Designing a nanobody against glutaredoxin-1

An aspartate on one helix of glutaredoxin-1 makes hydrogen bonds with three consecutive residues of the nanobody we start from. The target is a small redox enzyme, and this acidic side chain is the landmark of the site.

Target sequence: MAQEFVTARIKGDKVVVFLKPLCPYCVMAKDVLSKYGFKSGHLEFIDITGRDDMSEIQDYLNKITGERTVPRVFIGKKCVGGGSDVKALDKSGKLEGMLKSIGSLQ

Starting nanobody: QLQLVESGGGLVQAGGSMRLSCAASGTIFGYLMGWHRQAPGKQRELVAKIGYSWSKYDDSVKGRFTISRDNTKNTVYLQMNSLKVEDTAVYYCAADENYDGDGDYWGQGTQVTVSS

The predicted pose of the binder on its target:
Amino acid sequence: MAQEFVTARIKGDKVVVFLKPLCPYCVMAKDVLSKYGFKSGHLEFIDITGRDDMSEIQDYLNKITGERTVPRVFIGKKCVGGGSDVKALDKSGKLEGMLKSIGSLQ
Amino acid sequence: QLQLVESGGGLVQAGGSMRLSCAASGTIFGYLMGWHRQAPGKQRELVAKIGYSWSKYDDSVKGRFTISRDNTKNTVYLQMNSLKVEDTAVYYCAADENYDGDGDYWGQGTQVTVSS
Repeated sequence: MAQEFVTARIKGDKVVVFLKPLCPYCVMAKDVLSKYGFKSGHLEFIDITGRDDMSEIQDYLNKITGERTVPRVFIGKKCVGGGSDVKALDKSGKLEGMLKSIGSLQ
Repeated sequence: QLQLVESGGGLVQAGGSMRLSCAASGTIFGYLMGWHRQAPGKQRELVAKIGYSWSKYDDSVKGRFTISRDNTKNTVYLQMNSLKVEDTAVYYCAADENYDGDGDYWGQGTQVTVSS
């Protein structure tokens, strides 16, 4: 089920991004996040494109975050937005501190 | 299906320079691109990788090698300076869609031989 799929993957000590691989904002999110040294298994990119329940997953993401679009970026249990939002956090210097505070970096 | 073709390898004296190119058959947009090498009898190892806003290098090549990408030409380069005999290997270009460190597409490789 879409709710179970999403909620099972969001954890307080990791970054999870629901995405579609060809989306330019998804590439932006991948690029920004991947430059940090994450602990093994603490950065996860979830490709929803090939799933039968993709639309239901996006509907559930909309319900809990206010946006149906990908990427949906979770730092711990908090959605920080999409690709432009995570890039803005990085440019302002806030992103590294957030990643450290949840214990996701090496 | 992305095809990668390396070029620019050959024989060079220690202390010399060489530039490798990797031409892709299609867009490299969305890929983490990298160069790997395999010396005789050794496991293939990462040399350098490049995203859009960052690059990273194995410690053995840091300061001597530079990776770059031209997304409009779908080409990745490896500039190798201050070459050592230990740099002798087959060099492979790789494209990694999942950013997991295991390349999804690989070239056939180009031989680099550094003579003393």

Every structure and outcome here is computed, so better and worse refer to predictions and never to measured affinity.

The aspartate is the target's Asp31, and its partners are Tyr52, Ser53 and Trp54 in the binder's CDR2 loop. Nearby, the binder's Lys56 meets target Lys35. From CDR1, Phe29 rests on target Pro24 and Val27. From CDR3, Glu97 makes a backbone hydrogen bond to target Lys30, while Tyr99 lies against target Lys30 and Ser34.

Each mutant is built on the best design so far, called the template, and compared with it. All changes are in the binder.

1. G51H+Y52R alters CDR2, where Gly51 only grazes target Asp31, while Tyr52 covers target Val27 and Asp31 and bonds to the latter through its backbone. Should these changes be made, recognition of the target is predicted to deteriorate sharply. The mutant has no reliable binding pose. Arginine might seem a natural partner for aspartate, but losing the ring or crowding the glycine's place could outweigh any attraction.

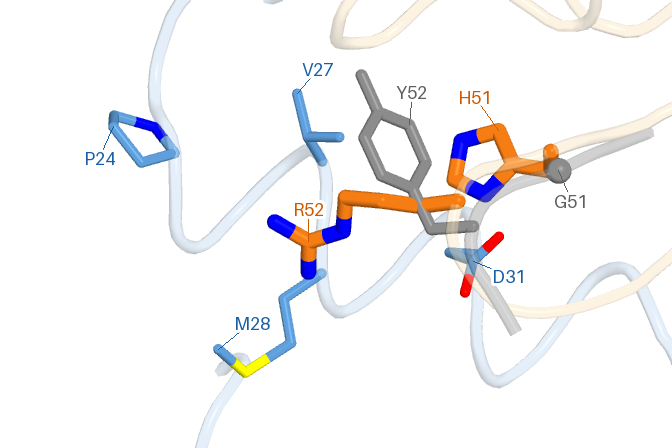
G51H+Y52R laid onto the template's pose near target Pro24, Val27, Met28 and Asp31, with old side chains gray, new ones orange and target residues blue. In every panel, a dashed line is a polar contact in that particular model; the text goes by what most predictions agree on, which may be fewer bonds.

2. S53T adds a methyl group to a serine that hydrogen-bonds to target Asp31 through both backbone and side chain. In the prediction, it renders the binder about as potent as before, and the template stays. Threonine retains a hydroxyl and both bonds, which probably explains the tolerance. A backbone hydrogen bond also appears between binder Gly30 and target Lys30.

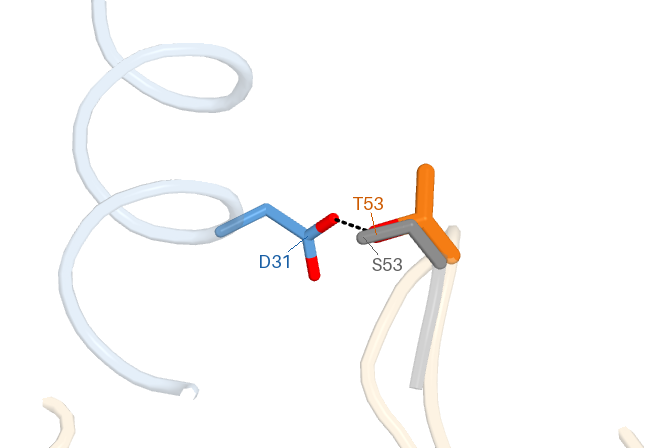
S53T beside target Asp31.

3. S53N gives the same partner of target Asp31 an amide in place of its hydroxyl. The computed verdict is a large loss, and no dependable pose emerges. Asparagine can form hydrogen bonds too, but it may be too long for a spot that serine and threonine both fit.

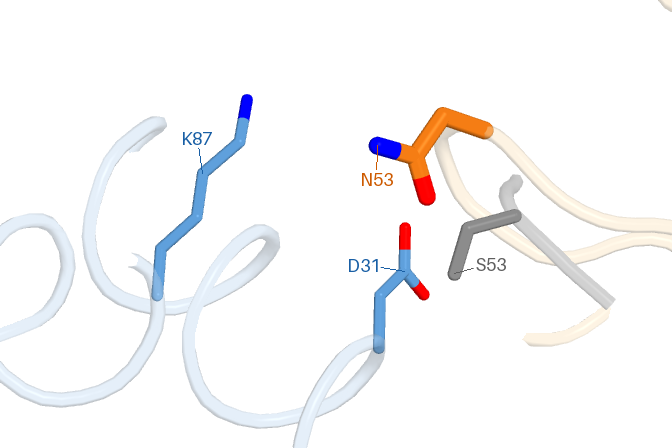
S53N with target Asp31 and Lys87.

4. S53T+D100N revisits the threonine beside target Asp31 and neutralizes Asp100, a CDR3 residue with no lasting target contact. There is reason to expect stronger binding, and the pair becomes the template. Thr53 keeps both bonds, binder Gly30 again reaches target Lys30, and Asn100 makes no steady contact. Since S53T alone is neutral, D100N appears to make the difference, at least alongside threonine, though the contacts do not show why.

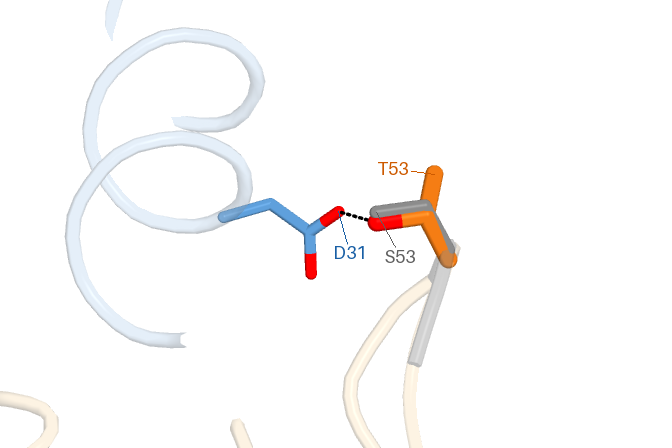
The S53T change of this pair, beside target Asp31.

5. E97L replaces a CDR3 glutamate that, in this template, touches target Pro21 and bonds through its backbone to target Lys30. The predicted effect on binding is strongly favorable, and Leu97 joins the template. It keeps both contacts and adds target Leu22, while binder Lys56 regains its packing against target Lys35. Proline and leucine offer a greasy surface, which probably suits a hydrocarbon much better than a carboxylate.

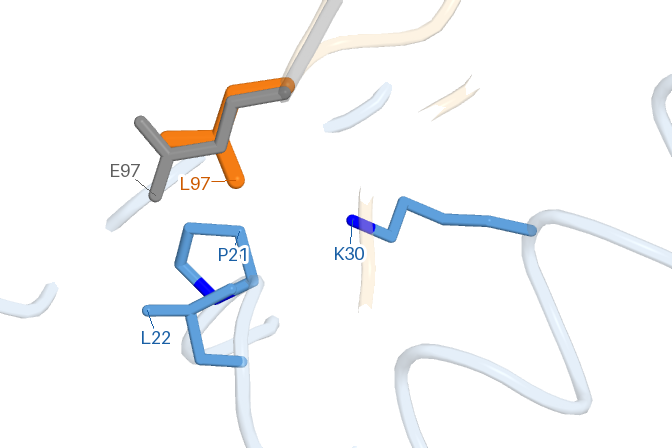
E97L with target Pro21, Leu22 and Lys30.

6. L97V+Y99I changes two CDR3 residues: Leu97 on target Pro21 and Leu22, and Tyr99, now against target Lys30, Ser34 and Phe45. What the pair produces in the model is much weaker binding, with no trustworthy pose. Both replacements are shorter and branch close to the backbone, so either might fall short of its patch.

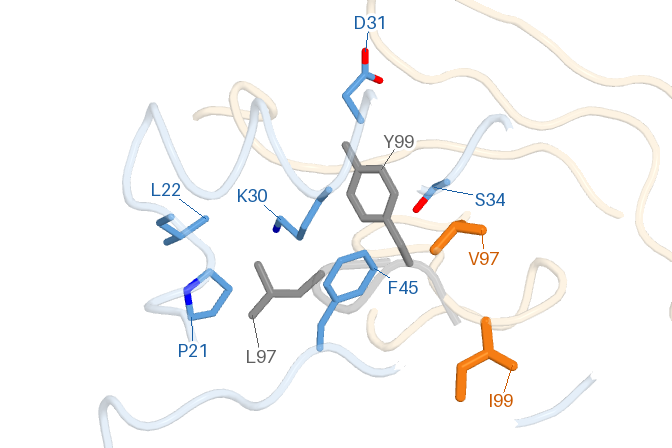
L97V+Y99I laid onto the template's pose near target Pro21, Leu22, Lys30, Ser34 and Phe45.

7. L97D puts a short acid where leucine meets target Pro21 and Leu22. With this change, recognition is expected to deteriorate badly. The nanobody can no longer be placed with confidence, plausibly because aspartate both gives up the hydrophobic contact and brings charge to a nonpolar surface.

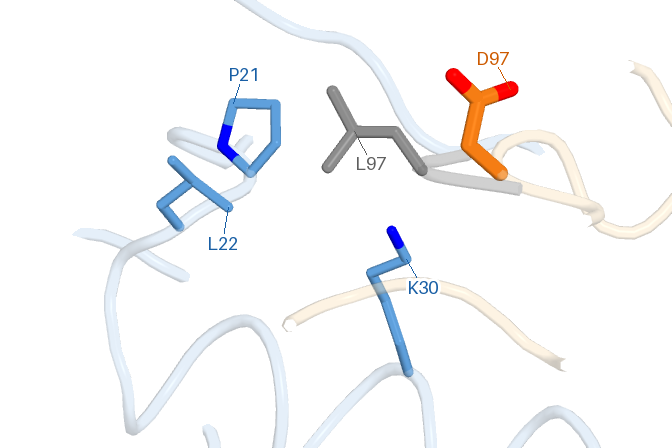
L97D with target Pro21, Leu22 and Lys30.

8. T53S+L97E restores two starting residues, replacing the threonine bonded to target Asp31 and the leucine on target Pro21 and Leu22. This renders the modelled binder far less potent. Ser53 keeps both hydrogen bonds, whereas Glu97 holds on to target Pro21 and Lys30 but loses Leu22. That mirrors mutant 5 and points to position 97 as the likely cause.

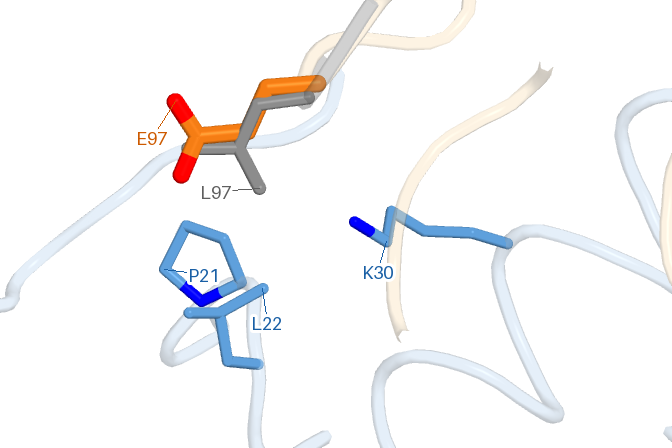
The L97E change of this pair, with target Pro21, Leu22 and Lys30.

9. Y52F+L97D removes the hydroxyl from the ring over target Val27 and Asp31, and swaps the leucine on target Pro21 and Leu22 for aspartate. The predicted verdict is a heavy loss, without a credible pose. L97D does this by itself, so we learn little about the tyrosine's hydroxyl.

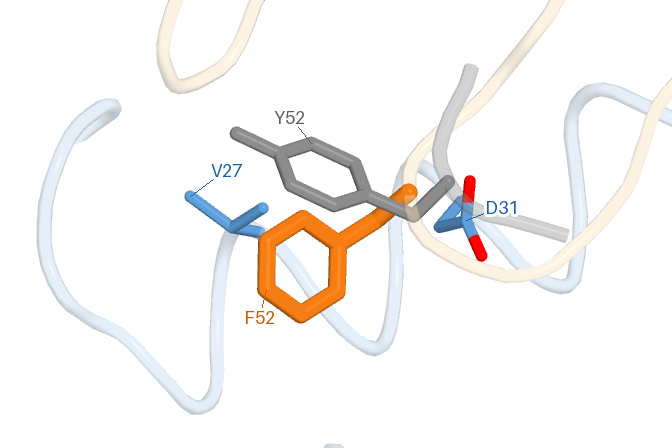
The Y52F change of this pair, with target Val27 and Asp31.

10. G30R+Y52G adds a long side chain to the CDR1 glycine whose backbone bonds to target Lys30, and strips away the ring covering target Val27 and Asp31. There is reason to expect far weaker binding. No convincing pose is found, and either the missing ring or the added bulk could be responsible.

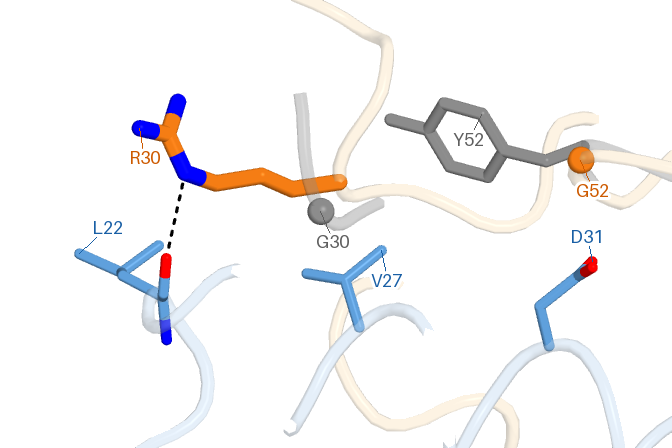
G30R+Y52G with target Leu22, Val27 and Asp31.

11. G30K+Y52G removes the same ring, this time with lysine replacing the glycine bonded to target Lys30. The computed effect is strongly unfavorable. The new lysine lies on target Val27 but lacks the glycine's hydrogen bond, Gly52 retains only its backbone bond to target Asp31, and binder Phe29 loses target Pro24 and Val27. Together, the changes seem to dislodge CDR1.

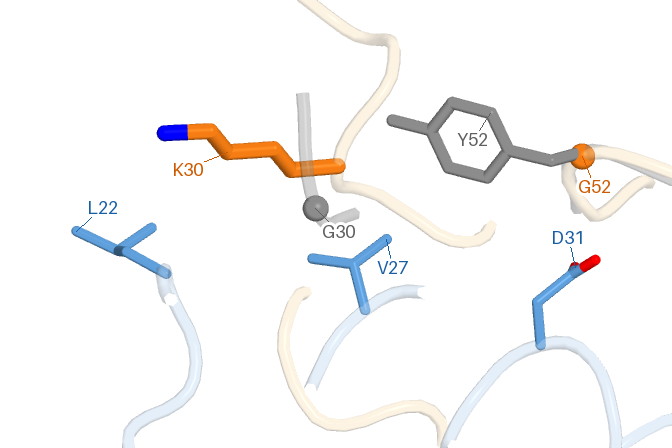
G30K+Y52G with target Leu22, Val27 and Asp31.

12. W54Q+Y99V replaces two aromatics. Trp54 bonds twice to target Asp31 and lies across it, Ser34 and Lys35, while Tyr99 covers target Lys30, Ser34 and Phe45. What this produces is much weaker predicted binding and no reliable pose. Smaller side chains probably cannot cover the helix as the rings do, although the two effects cannot be separated.

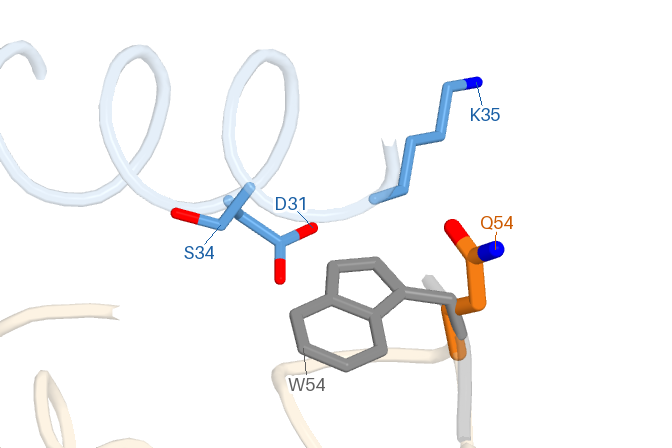
The W54Q change of this pair, laid onto the template's pose near target Asp31, Ser34 and Lys35.

13. F29L trades the CDR1 ring on target Pro24 and Val27 for a smaller hydrophobic group. Should it be made, recognition is predicted to deteriorate. Leu29 loses both contacts and merely brushes target Leu22, suggesting that this position needs reach or a flat face as well as greasiness.

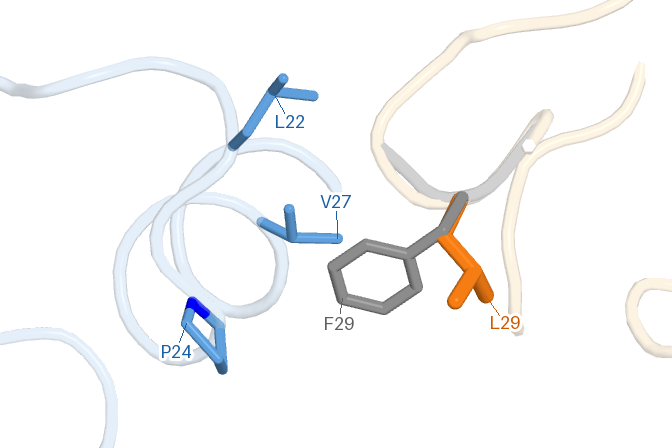
F29L with target Leu22, Pro24 and Val27.

14. G30L+Y31N changes binder Gly30, bonded to target Lys30, and binder Tyr31, which only skims target Leu22. The modelled verdict is a large loss, and the pose becomes uncertain. A side chain at binder position 30 may distort the loop, or the tyrosine may support its shape.

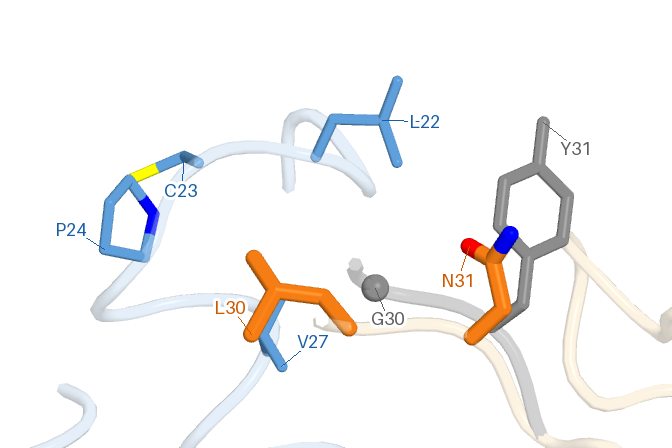
G30L+Y31N laid onto the template's pose near target Leu22, Cys23, Pro24 and Val27.

15. D102L+G103P alters two CDR3 residues with no persistent target contact. There is reason to expect stronger binding, and both changes enter the template. Neither new residue settles against the target, so contacts do not explain the gain. Proline might stiffen the loop, or shedding a negative charge might help.

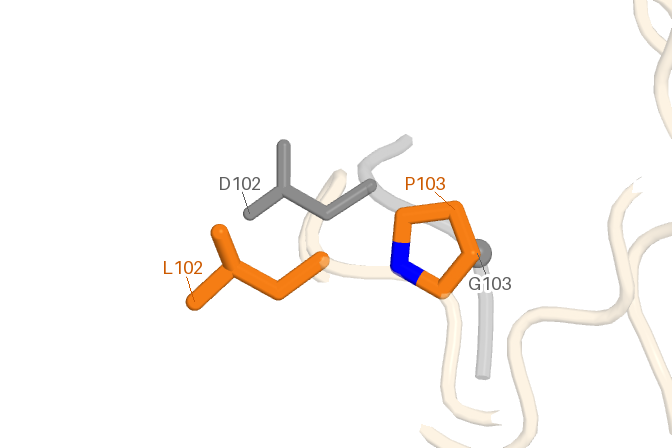
D102L+G103P, with no target residue close enough to be drawn.

16. K56I+L97D replaces Lys56, which lies on target Lys35 and bonds to the backbone of target Ser34 and Lys35, along with the leucine on target Pro21 and Leu22. The expected effect is strongly unfavorable, with no dependable pose. Aspartate at position 97 could account for this alone, leaving the lysine's importance open.

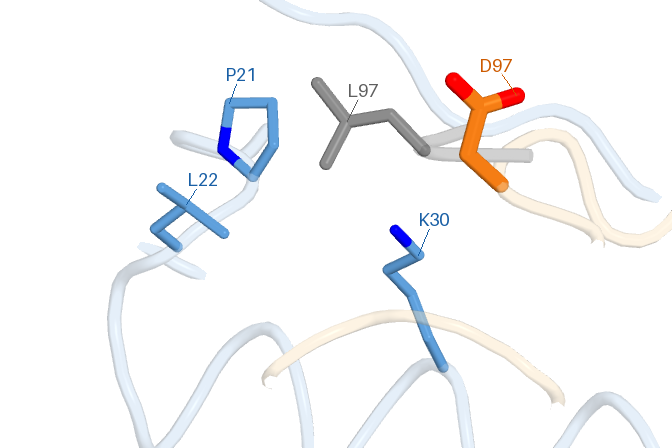
The L97D change of this pair, with target Pro21, Leu22 and Lys30.

17. F29W+G30W puts tryptophans in place of the ring on target Pro24 and Val27 and the glycine bonded to target Lys30. What they produce is far weaker computed binding. Trp29 keeps the old contacts, while Trp30 reaches target Leu22 but loses the backbone bond. The new packing may not repay the strain of so much bulk in CDR1.

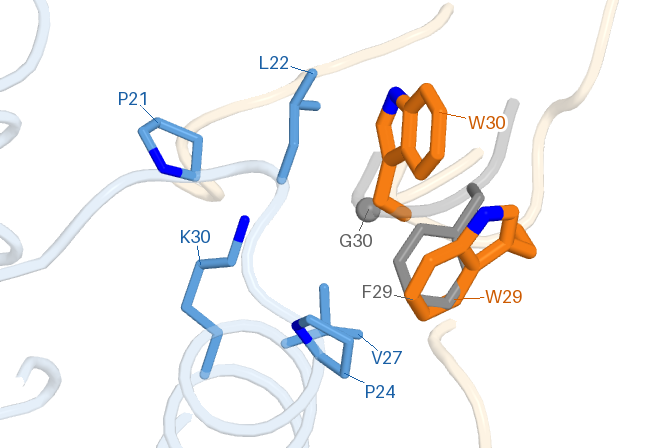
F29W+G30W with target Pro21, Leu22, Pro24, Val27 and Lys30.

18. Y99D exchanges the ring against target Lys30, Ser34 and Phe45 for a small acid. It is predicted to render the binder much less potent. Asp99 hydrogen-bonds to target Ser34 and still touches Phe45, but no longer lies along Lys30. Broad coverage seems to matter more here than a charge opposite to the lysine's.

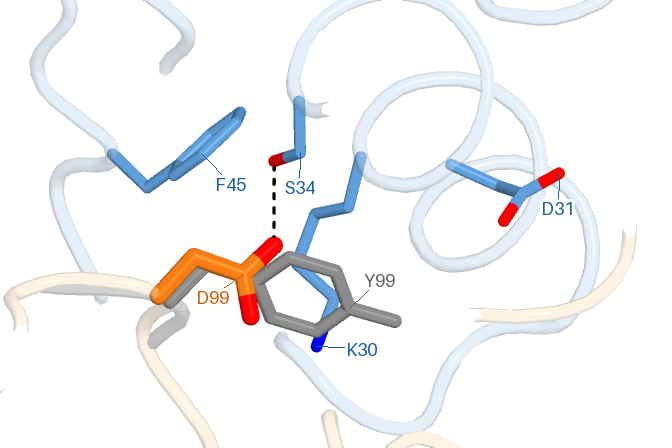
Y99D with target Lys30, Asp31, Ser34 and Phe45.

19. L97M puts a flexible, unbranched side chain where leucine meets target Pro21 and Leu22. The computed verdict is neutral, so leucine stays. Methionine preserves both contacts and the backbone bond to target Lys30, consistent with a patch that accepts nonpolar side chains of sufficient length.

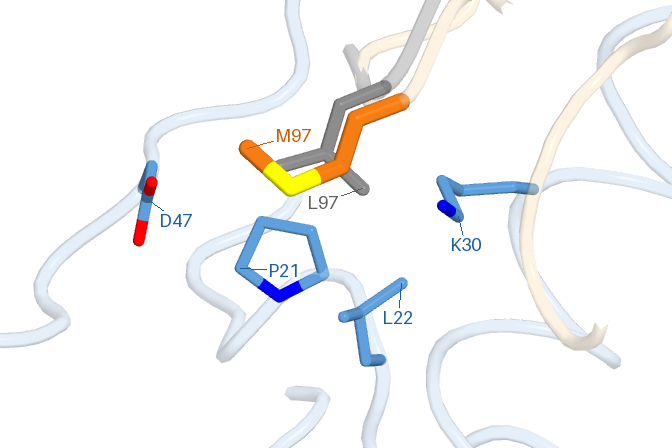
L97M with target Pro21, Leu22, Lys30 and Asp47.

The best design is mutant 15, which carries S53T+E97L+D100N+D102L+G103P relative to the start. It is predicted to bind far better than the starting nanobody, and its interface is modelled with confidence.

Final nanobody: QLQLVESGGGLVQAGGSMRLSCAASGTIFGYLMGWHRQAPGKQRELVAKIGYTWSKYDDSVKGRFTISRDNTKNTVYLQMNSLKVEDTAVYYCAADLNYNGLPDYWGQGTQVTVSS

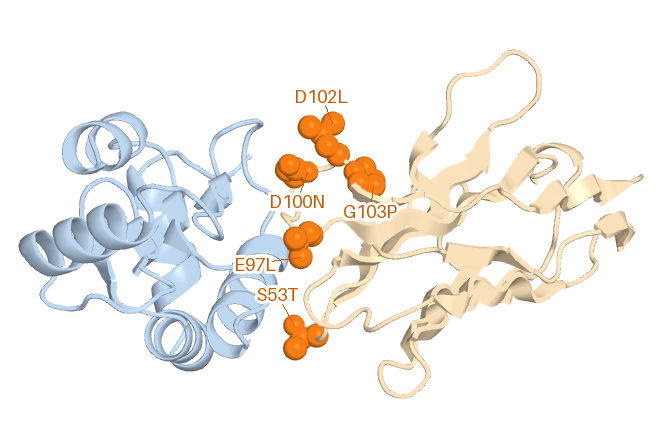
The whole final complex, with the target pale blue, the binder pale orange and side chains that differ from the start as orange spheres.

So what does this target want? The predictions favor hydrogen bonds around its Asp31, flanked by nonpolar packing. Binder Tyr52, Thr53 and Trp54 supply those bonds, and position 53 suits a small hydroxyl side chain, serine or threonine. The clearest gain comes from covering target Pro21 and Leu22 with leucine at binder position 97, where methionine does about as well. Aromatic rings are favored at binder position 29, over target Pro24 and Val27, and at position 99, over target Lys30, Ser34 and Phe45.

The favored designs also keep binder Gly30, Tyr52, Trp54 and Lys56, though these are only ever changed in pairs, so their separate roles are less certain. Away from the contacts, CDR3 fares better with Asn100 and with Leu102 and Pro103 together. The predictions argue against an acid at binder position 97 or 99, asparagine at 53, bulk at 30, and smaller side chains in place of the interface's aromatic rings.